The target is the (2Fe-2S)-binding protein from Rhizorhabdus dicambivorans.

Target sequence: MLAADRQSHPMPGEIVPEQKFVPTISFTDVPSGKYVRHVVEGHDLLISRLRDDIYVVENLCSHQRQPLARGRIVGGSIACPVHGGMFDLRTGCAVKFPASRPIRIYASRVVDGIVEVDVGGA

Starting minibinder sequence: QPPIRLTAADIREAERALARLERGWERTGMTREQLIRFVRQIMRGLSPAVRAVIRQQARFMRRQAFGDQ

In silico complex, binder last:
Amino acid sequence: MLAADRQSHPMPGEIVPEQKFVPTISFTDVPSGKYVRHVVEGHDLLISRLRDDIYVVENLCSHQRQPLARGRIVGGSIACPVHGGMFDLRTGCAVKFPASRPIRIYASRVVDGIVEVDVGGA
Amino acid sequence: QPPIRLTAADIREAERALARLERGWERTGMTREQLIRFVRQIMRGLSPAVRAVIRQQARFMRRQAFGDQ
């Protein structure tokens, strides 16, 4: 049902950053409530699944620039394993101190069972 | 709570708006009212999804700085 990314149809006159969806992992490799770390084209990603939705964030805690990998998912957020600050996986927003700055998020879609991530626009 | 759904265009817009919010926050010792006004200014012209993101981050900032709900 959530197969297509809506930005695939830009409105006339709208300036849209160049998209570059690249294949990553199978949707079935990410159990609900879990995530998988994946590196593609120099992007270190956490590919998470919350029910049937895929959310992709940078594997970098904005507090002291530590990896988020090995952090736990709690209620739709990921906890930094170093300091326990938390970020919302859907928006990248900080939601628990000592997190303060949001983390980068990436658009994603599932095509033929494969998670594709937009690594365009830097 | 319905999930926030961000297009690739929304993500770029949110990145710019969040950067504005963070730069303004770092440069001044804003009062609660100044932050609220600044957030409203940032949100003008943003898509509804991006406004939700800015609101979420601003709410966290208000809680940390002022003890707001």

All structures and changes in binding described here are computed predictions that have not been checked by measurement.

## Candidate 1: A9E and E15D

Together, A9E and E15D are predicted to weaken binding greatly relative to the starting design, our first baseline. In the binder's first helix, Ala9 only grazes target Gln7, and Glu15 only grazes target Arg104. The candidate cannot be placed reliably on the target, so there are no new contacts to inspect. Either the added negative charge or the shortened acidic side chain could be responsible.

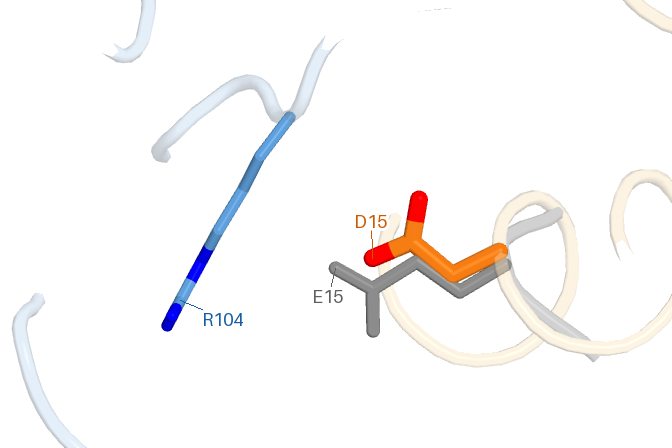
E15D beside target Arg104, with the candidate overlaid on the baseline pose, the old side chain in gray, the new in orange and the target in blue. The close-ups each come from a single predicted structure, whose polar contacts are dashed; a bond that most other predictions lack is treated as absent in the text.

## Candidate 2: E26F and F60M

Combining E26F with F60M gives a large predicted loss. Binder Glu26, in helix 1, forms a salt bridge with target Arg101, while Phe60, in helix 3, rests against target Ala94, Val95, Lys96 and Ala99. One mutation removes a complementary charge and the other trades a broad ring for a flexible chain. No dependable complex emerges, and their effects cannot be separated.

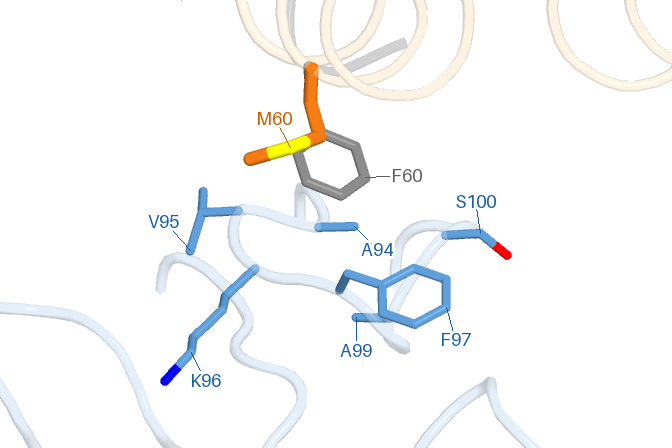
F60M overlaid on the baseline pose, near target Ala94, Val95, Lys96 and Ala99.

## Candidate 3: I11V

The I11V candidate is expected to be a much weaker binder. Ile11, in helix 1, nestles against target Ile105, Tyr106 and Ala107. Valine is also branched and hydrophobic, but one carbon smaller, and with it the binding arrangement becomes uncertain. This patch may need the full reach of isoleucine.

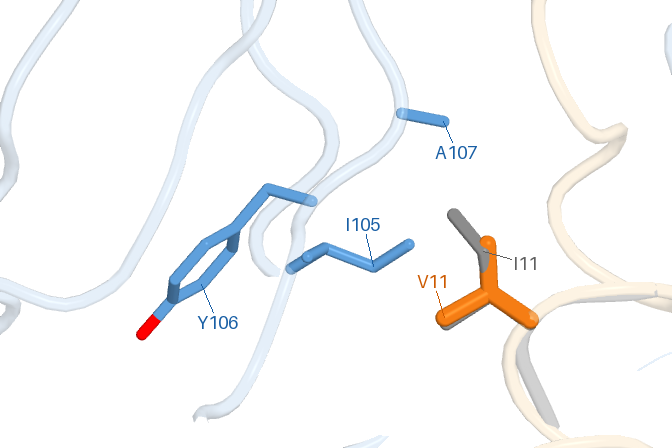
I11V on the baseline pose, with target Ile105, Tyr106 and Ala107.

## Candidate 4: L6W and F60Q

With L6W and F60Q, the design is far inferior by the score. Leu6, in the binder's opening loop, makes only marginal contact with target Arg90 and Ile105. Tryptophan may be too bulky there, or polar glutamine may be a poor substitute for the Phe60 ring against target Val95 and its neighbours. There is no trustworthy model of the complex to decide between these readings.

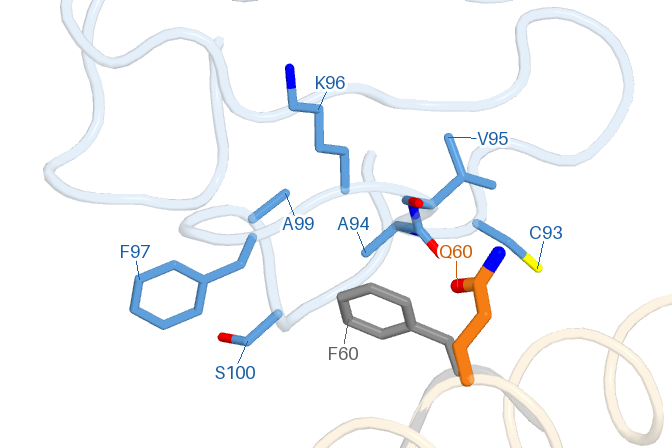
F60Q superimposed on the baseline pose, beside target Ala94, Val95, Lys96 and Ala99.

## Candidate 5: R27E and G29K

Together, R27E and G29K are predicted to strengthen binding greatly. Neither binder position, 27 in helix 1 or 29 in the following loop, keeps steady contact with the target before or after. Elsewhere, however, binder Glu15 gains a salt bridge with target Arg104.

Direct contacts at the mutated sites do not explain the gain. Reversing a charge and replacing a flexible glycine might alter how the binder folds or presents its first helix, though neither mutation can be credited alone. Both are carried forward in the new baseline.

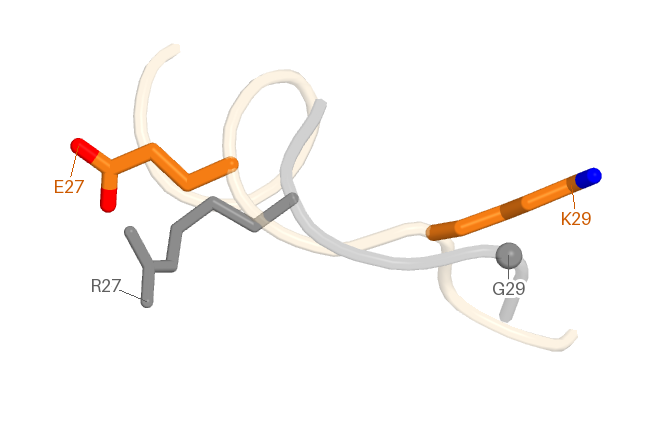
R27E and G29K, with no target residue near enough to be drawn.

## Candidate 6: E22D and R63H

A large predicted loss follows from E22D and R63H. Glu22, in helix 1, lies against target Arg101 and forms a salt bridge with it, whereas Arg63, in helix 3, merely brushes target Val95. Aspartate keeps the charge but may fall short of the target arginine. The candidate has no well-defined placement, and the histidine could also contribute.

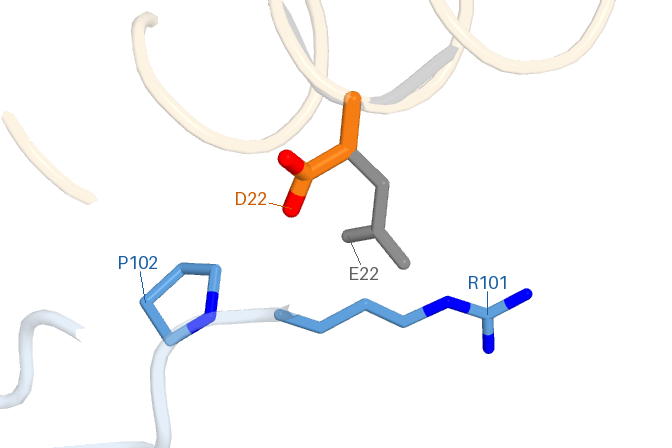
E22D on the baseline pose, with target Arg101 and Pro102.

## Candidate 7: R12Y and R63F

Introducing R12Y and R63F is expected to make a far weaker binder. In the baseline, Arg12 of helix 1 leans on target Pro17 and hydrogen-bonds to the backbone of target Glu18, while Arg63 hardly reaches target Val95. Both mutations replace a flexible, positive side chain with an aromatic ring. Shape or charge could explain why no reliable complex is found.

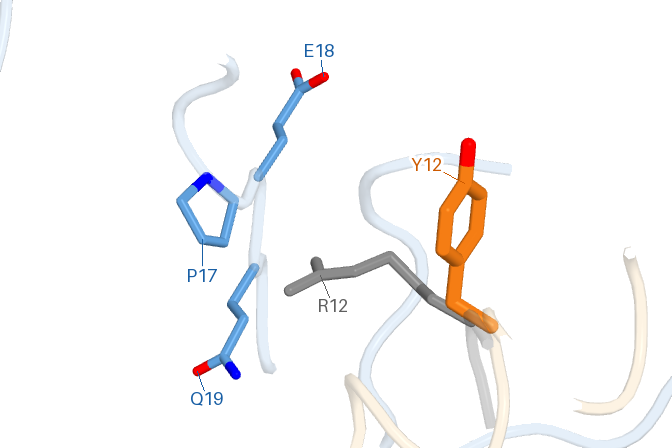
R12Y overlaid on the baseline pose, near target Pro17, Glu18 and Gln19.

## Candidate 8: I11S and L18H

The pair I11S and L18H is predicted to weaken binding sharply. Both sites provide hydrophobic contact from helix 1, Ile11 with target Ile105 through Ala107 and Leu18 with target Pro102. Small, polar serine and polar histidine probably cover these surfaces poorly, although the modelled complex is too uncertain to show what they touch.

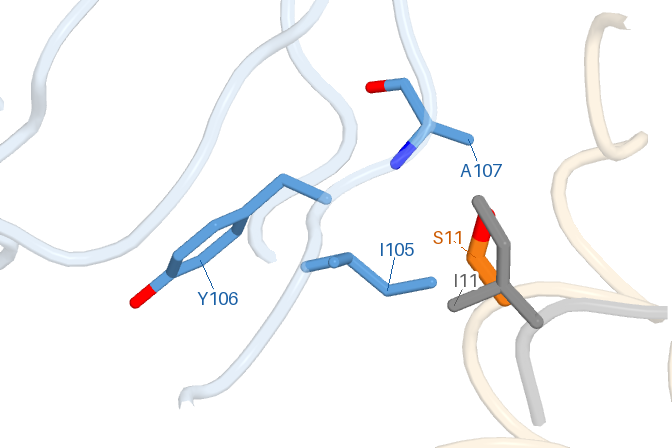
I11S beside target Ile105, Tyr106 and Ala107.

## Candidate 9: E22R and Q64E

The candidate carrying E22R and Q64E is far inferior by the score. Binder Glu22 pairs with target Arg101, so an arginine here would bring like charges together. Gln64, in helix 3, sits against target Phe97, where a charged glutamate may be less welcome than a neutral amide. Either change could account for the lack of a clear binding mode.

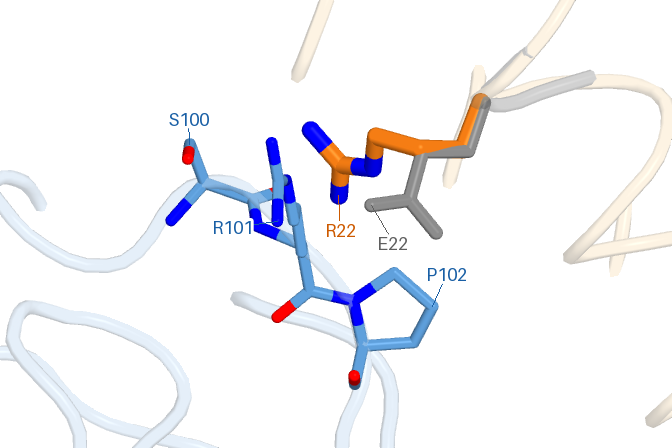
E22R on the baseline pose, with target Ser100, Arg101 and Pro102.

## Candidate 10: R12V and E22T

Pairing R12V with E22T brings a large predicted loss. Valine's side chain cannot reproduce the hydrogen bond from Arg12 to the target's Glu18 backbone, and it may not reach target Pro17. Threonine lacks the charge that Glu22 offers to target Arg101. These short, branched residues also tend to suit helices less well, another possible reason the candidate finds no convincing position.

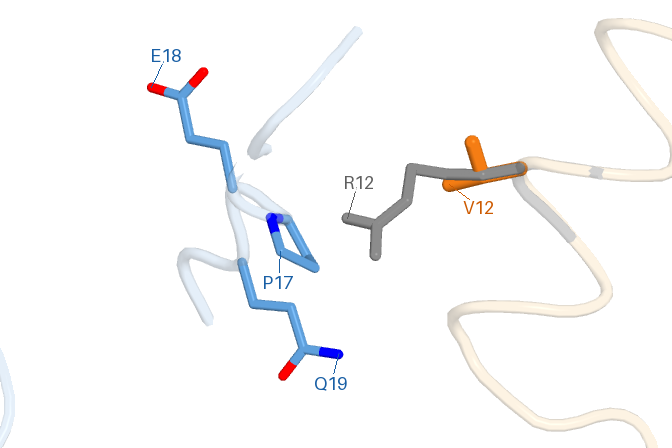
R12V superimposed on the baseline pose, with target Pro17, Glu18 and Gln19.

## Candidate 11: I11L

On its own, I11L is predicted to weaken binding greatly. Leucine matches isoleucine in size but branches farther from the backbone, and the fit against target Ile105, Tyr106 and Ala107 gives way to an uncertain complex. Read alongside I11V, this suggests that the patch selects for shape as well as hydrophobicity.

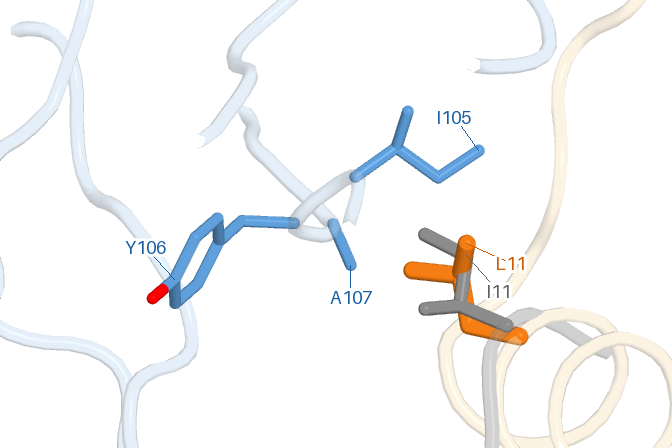
I11L next to target Ile105, Tyr106 and Ala107.

## Candidate 12: E22R and E26Q

With E22R and E26Q, a much weaker binder is expected. In the baseline, both glutamates form salt bridges with target Arg101. The mutations reverse one charge and neutralize the other, and no reliable placement remains. Losing the acidic surroundings of that arginine is a plausible cause, though each mutation's share is unknown.

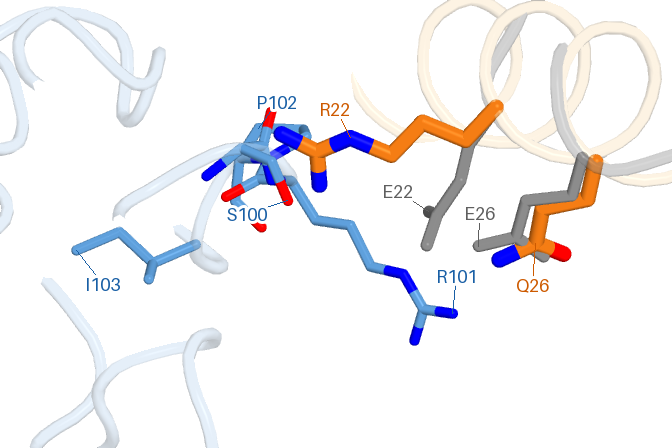
E22R and E26Q on the baseline pose, near target Ser100, Arg101, Pro102 and Ile103.

## Candidate 13: I11V and V53A

I11V returns alongside V53A, and the result is a large predicted loss. The mutations trim binder side chains that meet target Ile105 through Ala107 from helix 1 and target Thr91 from helix 3. The bound arrangement is again unresolved. Because I11V alone has this effect on the starting design, we learn little about alanine at position 53.

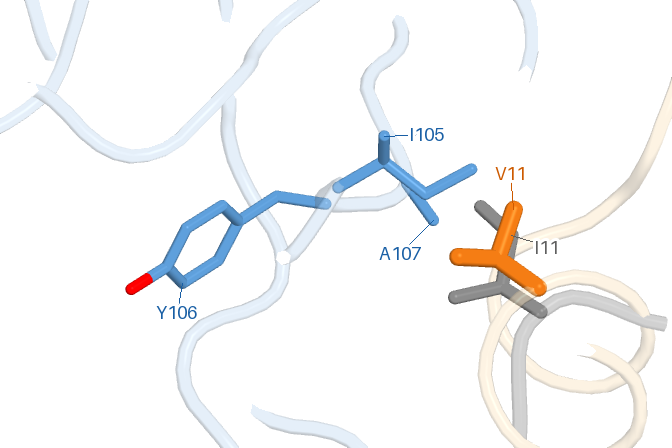
I11V overlaid on the baseline pose, beside target Ile105, Tyr106 and Ala107.

## Candidate 14: E15N

The E15N candidate is superior by the score. Position 15, in helix 1, gives up its salt bridge with target Arg104 and instead hydrogen-bonds to the backbone of target Ile105. Asparagine's short, neutral amide can both donate and accept hydrogen bonds, which may suit this stretch of target loop.

The predicted gain comes even though binder Arg12 stops packing against target Pro17, and binder Gln56 loses its packing against target Asp88 while keeping the hydrogen bond. E15N joins R27E and G29K in the baseline.

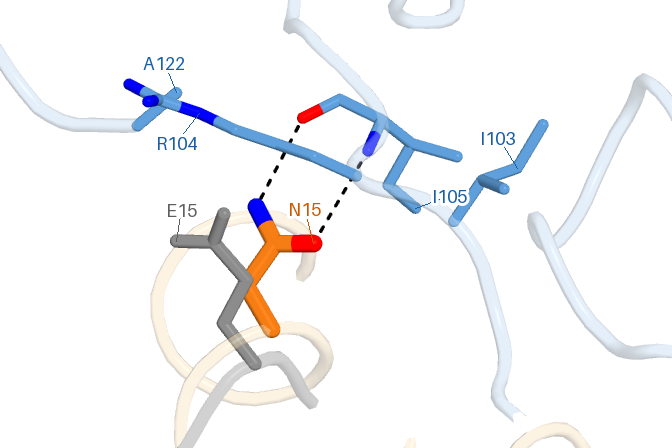
E15N with target Ile103, Arg104 and Ile105.

## Candidate 15: Q57M and F60L

Q57M and F60L, both in helix 3, are predicted to weaken binding greatly. Binder Gln57 lies against target Cys93 and Pro102 and hydrogen-bonds to the backbone of target Ala94 and Ser100. Methionine keeps that packing and extends it to Ala94, but loses the hydrogen bonds. Leu60 still meets target Ala94 and Val95, yet misses Lys96 and Ala99, which phenylalanine covers.

Binder Glu22 gains a salt bridge with target Arg101 that the current baseline lacks. The lost hydrogen bonds, the reduced coverage or both apparently outweigh it.

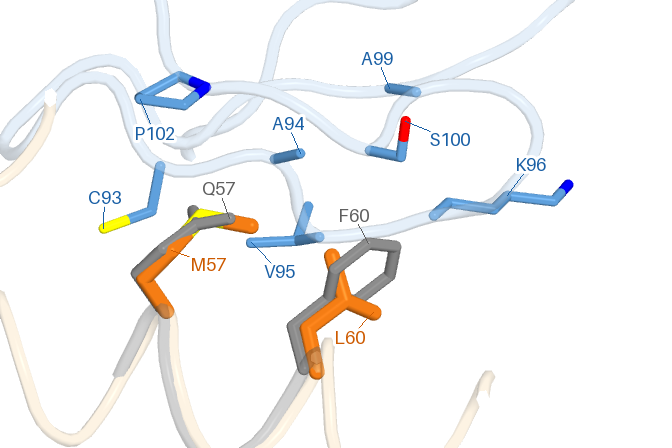
Q57M and F60L among target Cys93, Ala94, Val95, Lys96, Ala99, Ser100 and Pro102.

## Candidate 16: A8P

A8P leaves predicted binding essentially unchanged. Ala8, near the start of helix 1, skims target Gln19, Ala107 and Asp118, while proline settles against Ala107. Proline is often tolerated in a helix's first turn, which may explain why it does no evident harm. The closer contact brings no clear benefit, and the mutation is not kept.

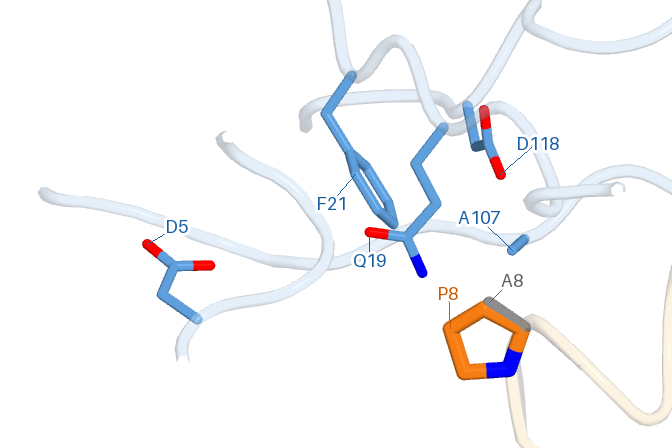
A8P near target Gln19, Ala107 and Asp118.

## Candidate 17: N15A

The N15A candidate is expected to be a far weaker binder. Alanine's methyl group cannot make the hydrogen bond from binder Asn15 to the backbone of target Ile105, and the complex can no longer be modelled with confidence. Since alanine generally suits helices, the loss probably reflects the missing amide more than a disturbed fold. Asn15 stays.

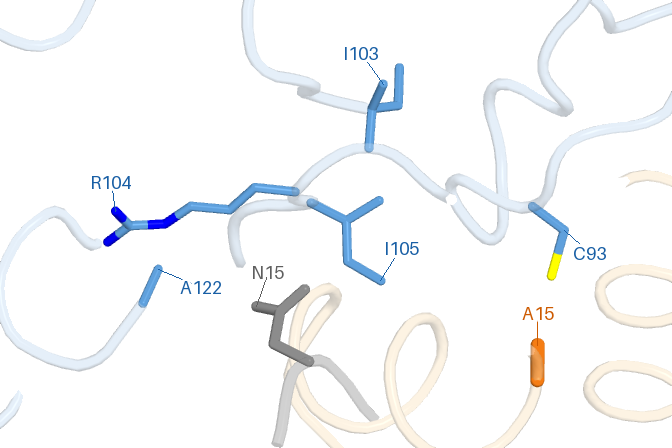
N15A on the baseline pose, with target Ile103, Arg104 and Ile105.

## The resulting design

The best design overall is candidate 14, which carries E15N, R27E and G29K. It is predicted to bind much more strongly than the starting design, and its interface is modelled with confidence.

Final sequence: QPPIRLTAADIREANRALARLERGWEETKMTREQLIRFVRQIMRGLSPAVRAVIRQQARFMRRQAFGDQ

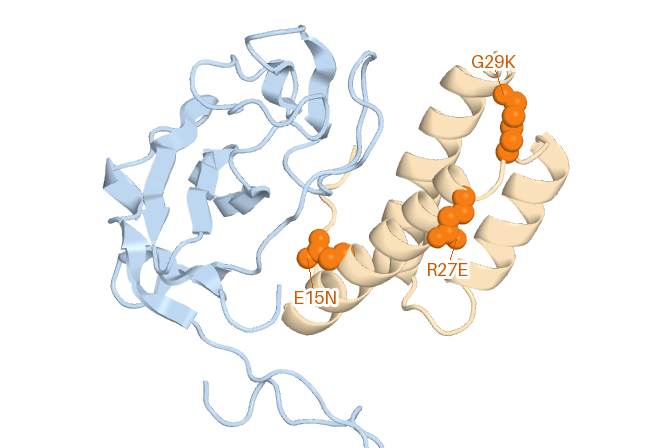
The whole final complex, with the target in pale blue, the binder in pale orange and the side chains changed by E15N, R27E and G29K as orange spheres.

## What this target wants from a binder

Along helix 1, the predictions favor isoleucine at position 11 against target Ile105 through Ala107, and asparagine at 15 to hydrogen-bond with the Ile105 backbone. These preferences have the clearest support, because single mutations isolate them. The favored design also keeps hydrophobic Leu18 on target Pro102 and glutamates near target Arg101, with Glu22 packing against it and Glu26 forming a salt bridge.

Along helix 3, the predictions favor keeping the Gln57 amide for the backbone of target Ala94 and Ser100, and the Phe60 ring across target Ala94, Val95, Lys96 and Ala99. As with positions 18, 22 and 26, the evidence comes from paired mutations. The modelled interface also includes Val53 on target Thr91, Gln56 hydrogen-bonded to target Asp88 and Thr91, and Gln64 on target Phe97, though alternatives there are barely explored or untested. Away from the interface, Glu27 and Lys29 are favored as a pair.

The predictions argue against shrinking or reshaping binder Ile11 and against cutting Asn15 back to alanine. Less directly, they discourage shortening, neutralizing or reversing the acids facing target Arg101, removing the hydrogen bonds of Gln57, and replacing Phe60 with a smaller, nonaromatic side chain.